# A nanobody against a YAR1-like ankyrin protein

A methionine sits on one of this target's helices, offering a flexible, greasy side chain between a patch of hydrophobic residues and a histidine. The target is a Pyronemataceae protein similar to the ankyrin repeat-containing protein YAR1, and the binder is a nanobody. Every structure and binding outcome here is a computer prediction, not a measurement.

Target: MTTTYTPATLSEEQIDDLLYFARAGETDDFLKTLEDIKTATKSNGIEILLATRDEHSSNSVLHMTAANGHLELTKKILSILPAPPTPDAVPFELLSQKNSGGNTPLHWAALNGHLEVVKILVMAANADPTITNNVGHDAVYEAQLNDKNDVVDWLLKHCDGLEEVVAGDLGEAEGAEASGDAEEEVETIDMDDEEAAREKLKQLAV

Starting nanobody: QVQLVESGGGLVQAEGSLRLSCLVSGDLSDFLSIGWYRQAPGKQREFVARIVGEDFLQYADSVRGRFTISKDNSKKTLYLQMGSLQPEDTAVYYCRLYKSGTYWGQGTQVTVSS

The predicted pose of the binder on its target:
Amino acid sequence: MTTTYTPATLSEEQIDDLLYFARAGETDDFLKTLEDIKTATKSNGIEILLATRDEHSSNSVLHMTAANGHLELTKKILSILPAPPTPDAVPFELLSQKNSGGNTPLHWAALNGHLEVVKILVMAANADPTITNNVGHDAVYEAQLNDKNDVVDWLLKHCDGLEEVVAGDLGEAEGAEASGDAEEEVETIDMDDEEAAREKLKQLAV
Amino acid sequence: QVQLVESGGGLVQAEGSLRLSCLVSGDLSDFLSIGWYRQAPGKQREFVARIVGEDFLQYADSVRGRFTISKDNSKKTLYLQMGSLQPEDTAVYYCRLYKSGTYWGQGTQVTVSS
């Protein structure tokens, strides 16, 4: 049985407010704003979430919560979306939407090491870890490039169709020897810096 | 080997209620997903409700608002509270546990008369 959803028509302010609260992980403010928008537009939550895309980056609310590790708000958003009826069901389209870099929400959770978000996206929503971004990387590859080994291990153990990327494919210089001591503070990549982050990842892979 | 036993099925009138139980021989927290599926005569087994991780609840659209899944870790028991039952809810209900593989119970019959 296939249900088709049409994105709602939202104002720029409505989109910006939802994306702001999703990035910040402000669950109560996000949910209140969503209810206000339902009333104003007479649209349901699914239609509103589908319409909520950043004009420039194409990030959705799931990109925002996944990249920033907001597990509680991610769970709330998934509760609004249709649940996949079987482990092999095609995920709802928001789970597979690519931003301007070709990254899905799962890519962002994986590259930033948000293991519990990775788990819920895969187990509750059938997020597809085999999707590749604009440089041909799946979520495992991005997690490996960023030394998120718990995410790599979890994805390889629980998802079919994935292979660990061998050291030669990541580049000969990949690894912990590139890390400095305690003064290196970048453990996650800010979504506003995606282009700079991708350039840094290419440098580590080479 | 994990064992599971469903109970609580039976015959109930439309608009009635039932509570299903699934007693598990191991700790519920060891599973990535635990839940309920059902199979009506002549139909494929379908998802009803599940708990993903410790506390994330999901429901099929056909039962949302009428059924409630819950668990009691100390009793090693998964529950399905079914309210506002209709004849189309008639099915064999199965408990499912997932960790690295799937474990199914033998099922419990629920029959809703009009």

Numbering runs sequentially along each chain rather than following an antibody scheme. Each round makes substitutions in the running best, initially the starting nanobody, and is compared with it.

## The methionine and the hydrophobic patch

Problem: Would you expect leucine 32 to threonine, with lysine 99 to glycine, to destabilise the complex?

Solution: Yes, the complex is predicted to be less stable. In CDR1, Leu32 rests against the target's methionine, Met123, and its His158. The shorter Thr32 keeps only Met123, so lost reach may be the cost. CDR3 position 99 merely grazes His158 either way.

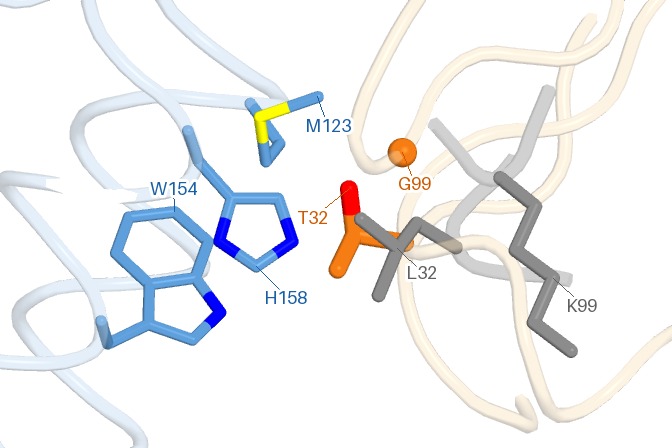
Leucine 32 to threonine and lysine 99 to glycine near target Met123, Trp154 and His158, with old side chains gray, new ones orange and target residues blue. Each close-up shows one of several predicted models, with close polar atoms joined by dashes; the description keeps to bonds found in a majority of the models.

Problem: Does phenylalanine 56 to glutamine, with glutamine 58 to valine, do anything to binding?

Solution: Yes, it greatly weakens predicted binding, leaving no reliable pose. In CDR2, Phe56 lies against target Lys75, Leu78, Ile120 and Ala124, while Gln58 hydrogen-bonds to the Ala124 backbone. Polar glutamine probably suits that greasy patch poorly, and valine's side chain cannot hydrogen-bond.

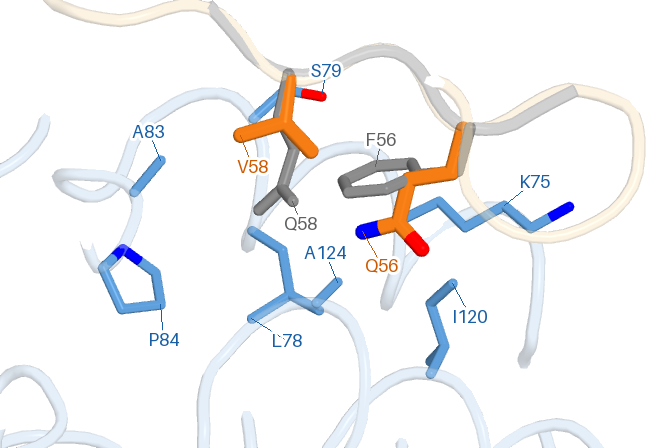
Phenylalanine 56 to glutamine and glutamine 58 to valine, overlaid on the earlier pose near target Leu78, Ile120 and Ala124.

Problem: If we introduce arginine 50 to proline and tyrosine 98 to asparagine, should the binder improve?

Solution: No, expect a steep decline, with no credible docked structure. Arg50 in CDR2 hydrogen-bonds to the backbone of target Pro84, and Tyr98 in CDR3 covers Met123. Proline may distort the binder's strand, and asparagine may be too short to cover the methionine.

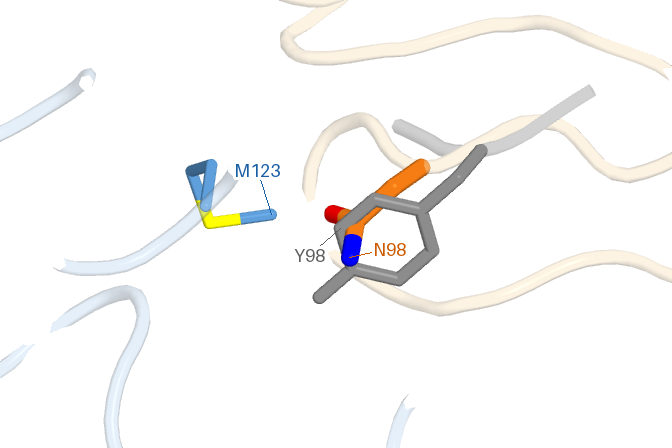
Tyrosine 98 to asparagine beside target Met123.

Problem: Does arginine 50 to tyrosine, with phenylalanine 56 to glutamine, compromise recognition of the target?

Solution: Yes, predicted recognition suffers badly and the pose becomes uncertain. Gln56 has now appeared with different partners and the same result, which casts suspicion on removing the ring from the target's Leu78 and Ile120.

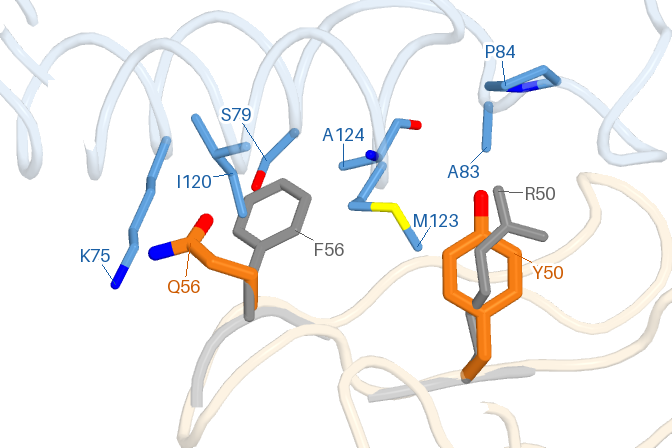
Arginine 50 to tyrosine and phenylalanine 56 to glutamine, overlaid on the earlier pose near target Pro84, Ile120 and Ala124.

Problem: Good or bad for binding: valine 52 to methionine, with phenylalanine 56 to leucine?

Solution: Very bad, by prediction, with no dependable pose. Val52 in CDR2 nestles against target Ile120, Met123 and Ala124, next to Phe56. Both replacements are hydrophobic, so shape seems to matter as well as greasiness.

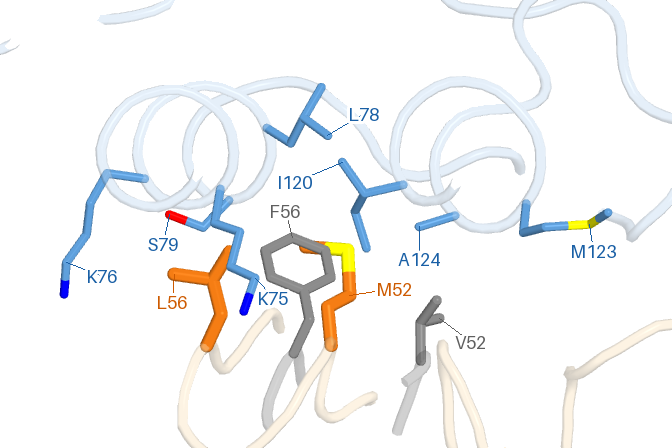
Valine 52 to methionine and phenylalanine 56 to leucine near target Leu78, Ile120 and Met123.

## CDR3 and the interface edge

Problem: Would you expect tyrosine 59 to proline, with tyrosine 98 to alanine, to destabilise the complex?

Solution: Yes, modelled stability falls. Tyr59 in CDR2 only brushes target Ala83, while Tyr98 leans on Met123. Neither replacement holds a lasting contact. Uncovering the methionine is a plausible cause, though proline could also strain the binder's backbone.

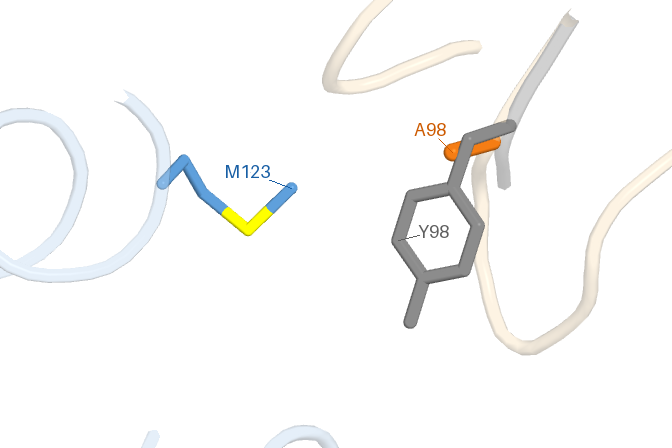
Tyrosine 98 to alanine beside target Met123.

Problem: Does tyrosine 98 to arginine, with serine 100 to aspartate, do anything to binding?

Solution: Yes, it strengthens predicted binding, and this becomes the running best. Arg98 still lies against target Met123, suggesting that its long hydrocarbon stem can replace a ring. Position 100 makes no stable contact before or after. Framework residues Phe47 and Trp104 gain contacts with target Ala83 and Pro87 respectively, while Gln58 leaves Ala83. The credit cannot be divided between the substitutions.

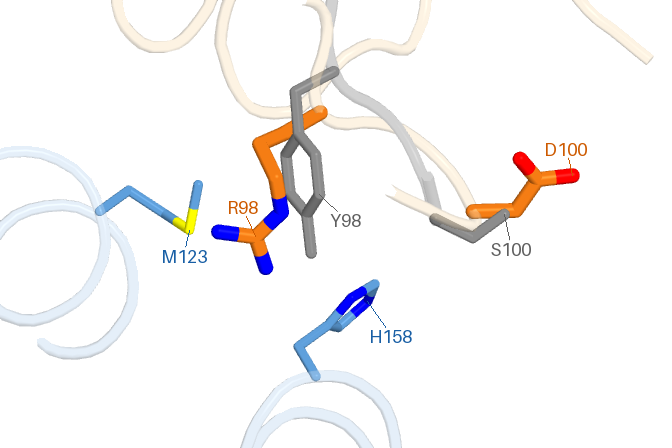
Tyrosine 98 to arginine and serine 100 to aspartate near target Met123 and His158.

## CDR1 and CDR2 along the helices

Problem: If we introduce leucine 32 to glycine and phenylalanine 56 to leucine, should the binder improve?

Solution: No, expect a large decline and no trustworthy pose. Leu32 now touches target Trp154 as well as Met123 and His158. Glycine removes that side chain, while Leu56 offers the hydrophobic patch less surface than a ring. Either loss could matter.

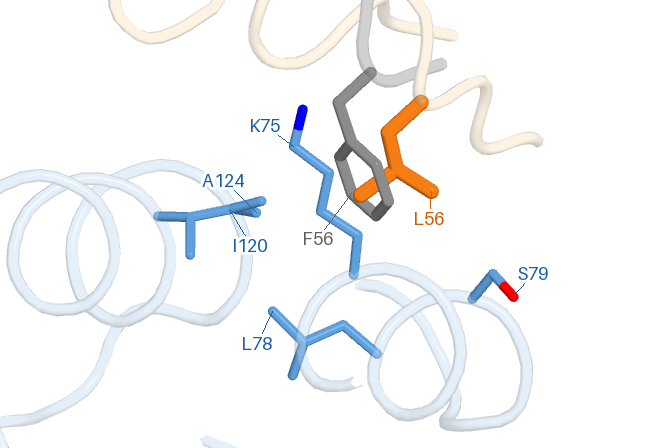
Phenylalanine 56 to leucine near target Lys75, Leu78 and Ile120.

Problem: Does valine 52 to methionine, with glutamine 58 to tryptophan, compromise recognition?

Solution: Yes, severely in the prediction, which settles on no clear pose. Both original residues touch target Ala124. Their larger replacements may fit awkwardly there, and tryptophan is unlikely to reproduce glutamine's backbone hydrogen bond.

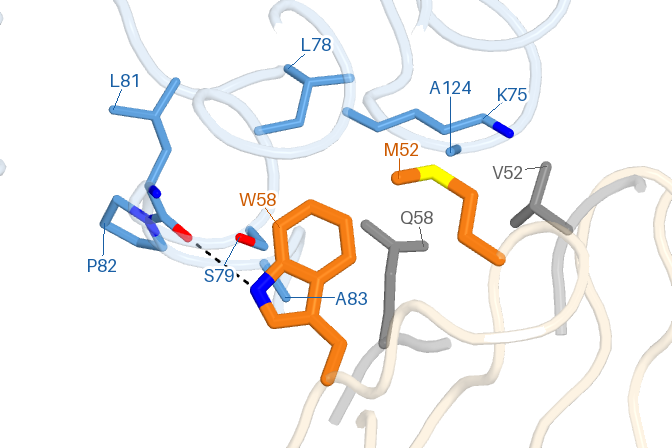
Valine 52 to methionine and glutamine 58 to tryptophan near target Leu78, Ala83 and Ala124.

Problem: Good or bad for binding: leucine 32 to aspartate, with glycine 53 to leucine?

Solution: Neither, by prediction, so the running best stays. Asp32 keeps target Met123, loses His158 and trades packing against Trp154 for a hydrogen bond. In CDR2, Leu53 reaches target Lys119 and Ile120, where glycine made no lasting contact. A gain and a loss may be cancelling.

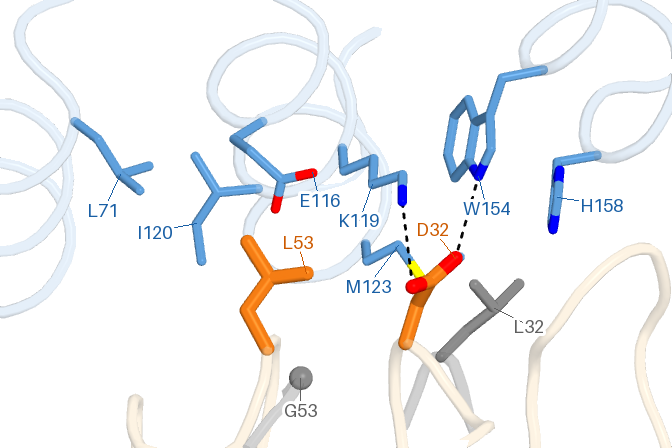
Leucine 32 to aspartate and glycine 53 to leucine near target Lys119, Ile120 and Trp154.

Problem: Would you expect valine 52 to asparagine, with tyrosine 59 to phenylalanine, to destabilise the complex?

Solution: Yes, a large predicted loss leaves the pose unresolved. Tyr59 hardly meets target Ala83 and loses only a hydroxyl. The likelier cause is Asn52, a small polar group placed against target Ile120, Met123 and Ala124.

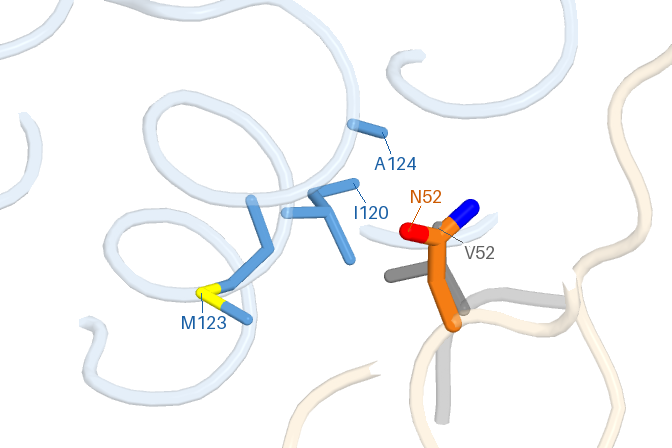
Valine 52 to asparagine near target Ile120, Met123 and Ala124.

Problem: Does arginine 50 to phenylalanine, with valine 52 to tyrosine, do anything to binding?

Solution: Not really: it is predicted to be neutral, and the running best stays. Arg50, by now hydrogen-bonded to the target's Ala124 backbone, gives way to a ring that packs there. Tyr52 keeps valine's contacts, adds target Lys119 and hydrogen-bonds to the Ile120 backbone, so bulk alone is no barrier.

Elsewhere, Gln58 swaps target Ala124 for Ala83, and target His158 loses Leu32 but gains a hydrogen bond involving Lys99. These trades seem to balance.

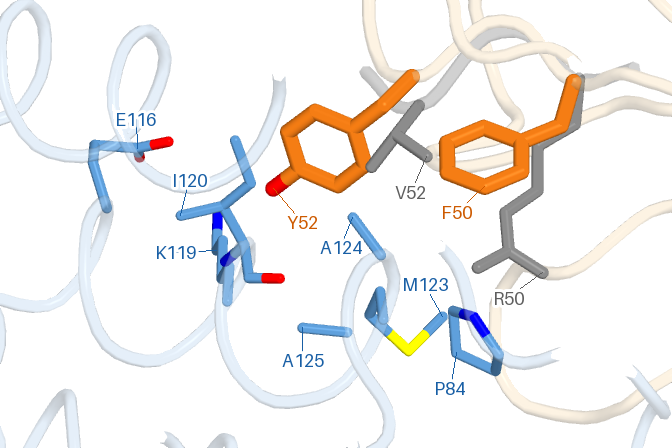
Arginine 50 to phenylalanine and valine 52 to tyrosine near target Lys119, Ile120 and Ala124.

## Around Met123 and Ala124

Problem: If we introduce leucine 32 to phenylalanine and arginine 98 to serine, should the binder improve?

Solution: No, expect a sharp decline. Phe32 keeps target Trp154 and His158 but leaves Met123 for Lys119, and Ser98 scarcely reaches Met123. The methionine thus loses cover from both loops, a likely cause. Phe47 and Trp104 also lose their contacts with target Ala83 and Pro87.

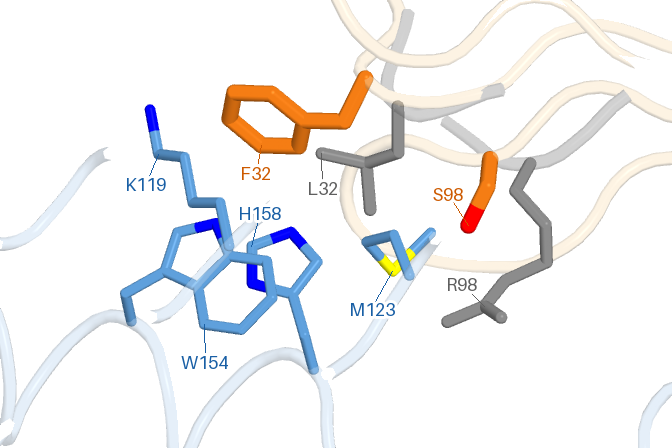
Leucine 32 to phenylalanine and arginine 98 to serine near target Met123, Trp154 and His158.

Problem: Does phenylalanine 56 to glutamate, with glutamine 58 to tryptophan, compromise recognition?

Solution: Yes, predicted recognition drops steeply, with no convincing pose. Target Lys75 might seem to invite an acid, but Leu78 and Ile120 are probably poor neighbours for a charge. Gln58's hydrogen bond to target Ala124 is also at stake.

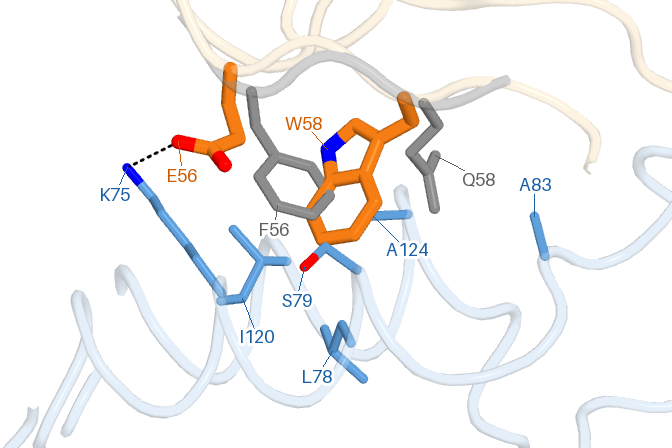
Phenylalanine 56 to glutamate and glutamine 58 to tryptophan near target Lys75, Leu78 and Ala124.

Problem: Good or bad for binding: leucine 32 to glutamine, with phenylalanine 56 to aspartate?

Solution: Predicted to be very bad, again without a reliable pose. Both substitutions turn hydrophobic contacts polar. Since a polar residue at 32 was tolerated alongside Leu53, suspicion falls mainly on Asp56 facing the target's hydrophobic patch.

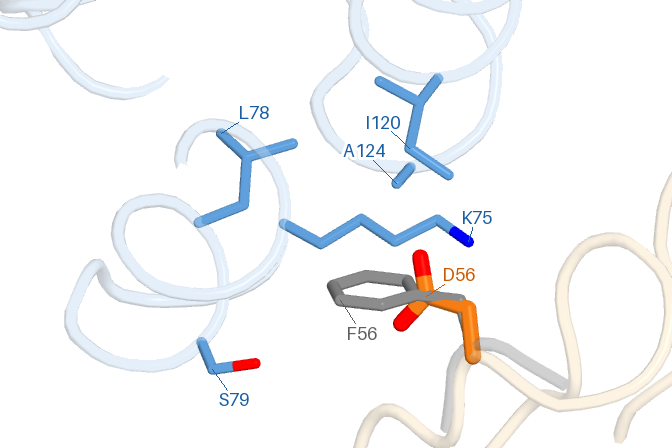
Phenylalanine 56 to aspartate, overlaid on the earlier pose near target Lys75, Leu78 and Ile120.

Problem: Would you expect leucine 28 to isoleucine, with glycine 53 to leucine, to destabilise the complex?

Solution: No, the complex is predicted to be more stable, and this becomes the running best. CDR1 position 28 has no steady contact either way. Leu53 again packs against target Lys119 and Ile120, this time with Leu32 intact. That added surface probably helps, though it is never tested alone. Val52 loses target Ile120, and Arg96 picks up target Pro87.

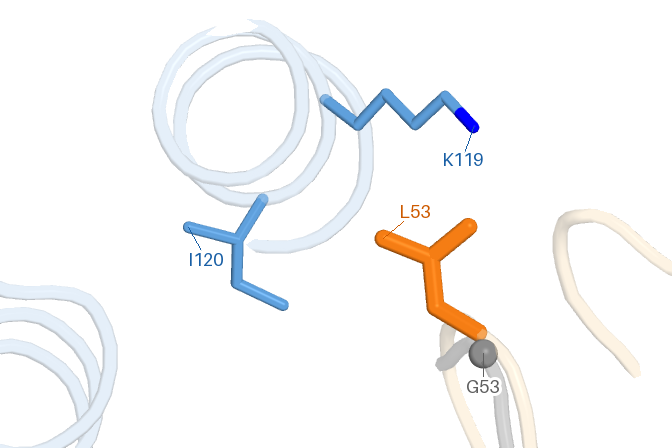
Glycine 53 to leucine beside target Lys119 and Ile120.

Problem: Does serine 33 to glycine, with arginine 50 to serine, do anything to binding?

Solution: Yes, it strengthens predicted binding, and both substitutions are kept. Ser33's faint touch on target Met123 disappears, as do Arg50's hydrogen bonds to the Met123 and Ala124 backbones. Val52 regains target Ile120, but Arg96 leaves Pro87 and Arg98 loses a hydrogen bond to the His158 backbone. These contacts do not explain the gain, though smaller residues may let the surfaces settle together.

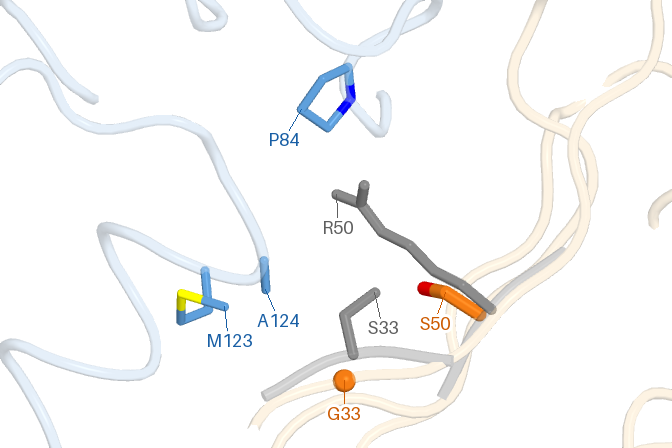
Serine 33 to glycine and arginine 50 to serine near target Pro84, Met123 and Ala124.

## What this target wants

That last design is the overall best. It carries Ile28, Gly33, Ser50, Leu53, Arg98 and Asp100, and is predicted to bind far better than the start, with a confidently modelled interface.

Final nanobody: QVQLVESGGGLVQAEGSLRLSCLVSGDISDFLGIGWYRQAPGKQREFVASIVLEDFLQYADSVRGRFTISKDNSKKTLYLQMGSLQPEDTAVYYCRLRKDGTYWGQGTQVTVSS

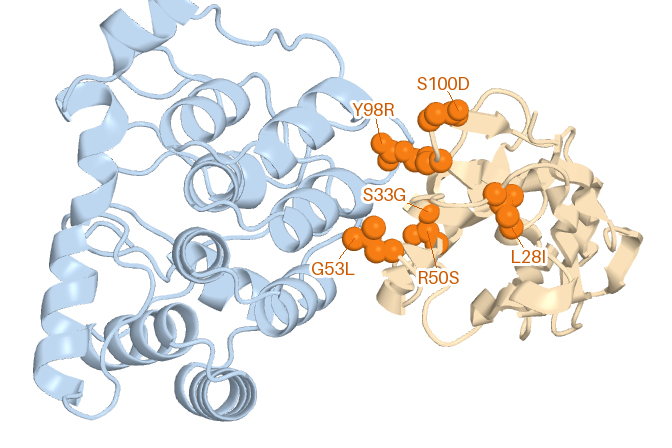
The final complex, with the target pale blue, the binder pale orange and side chains that differ from the start as orange spheres.

The predictions favor keeping Phe56 against target Lys75, Leu78, Ile120 and Ala124. Every variant replacing it fares far worse, though each carries another substitution too. Nearby, they favor Val52 and Leu53 on target Ile120, with Gln58 hydrogen-bonded to the Ala124 backbone. Target Met123 appears to want cover from Leu32 and a long side chain at 98, such as arginine.

Around this core, Asp55 forms a salt bridge with target Lys75, while framework Tyr37, Phe47 and Trp104 meet the target's loop from Ala83 to Pro87. These positions are never varied, and position 50 can manage without a contact.

The predictions argue against smaller or polar residues at 56, short ones at 98, methionine or asparagine at 52, valine or tryptophan at 58, and prolines at 50 or 59. Above all, they favor well-fitted hydrophobic cover over the target's Leu78, Ile120 and Met123.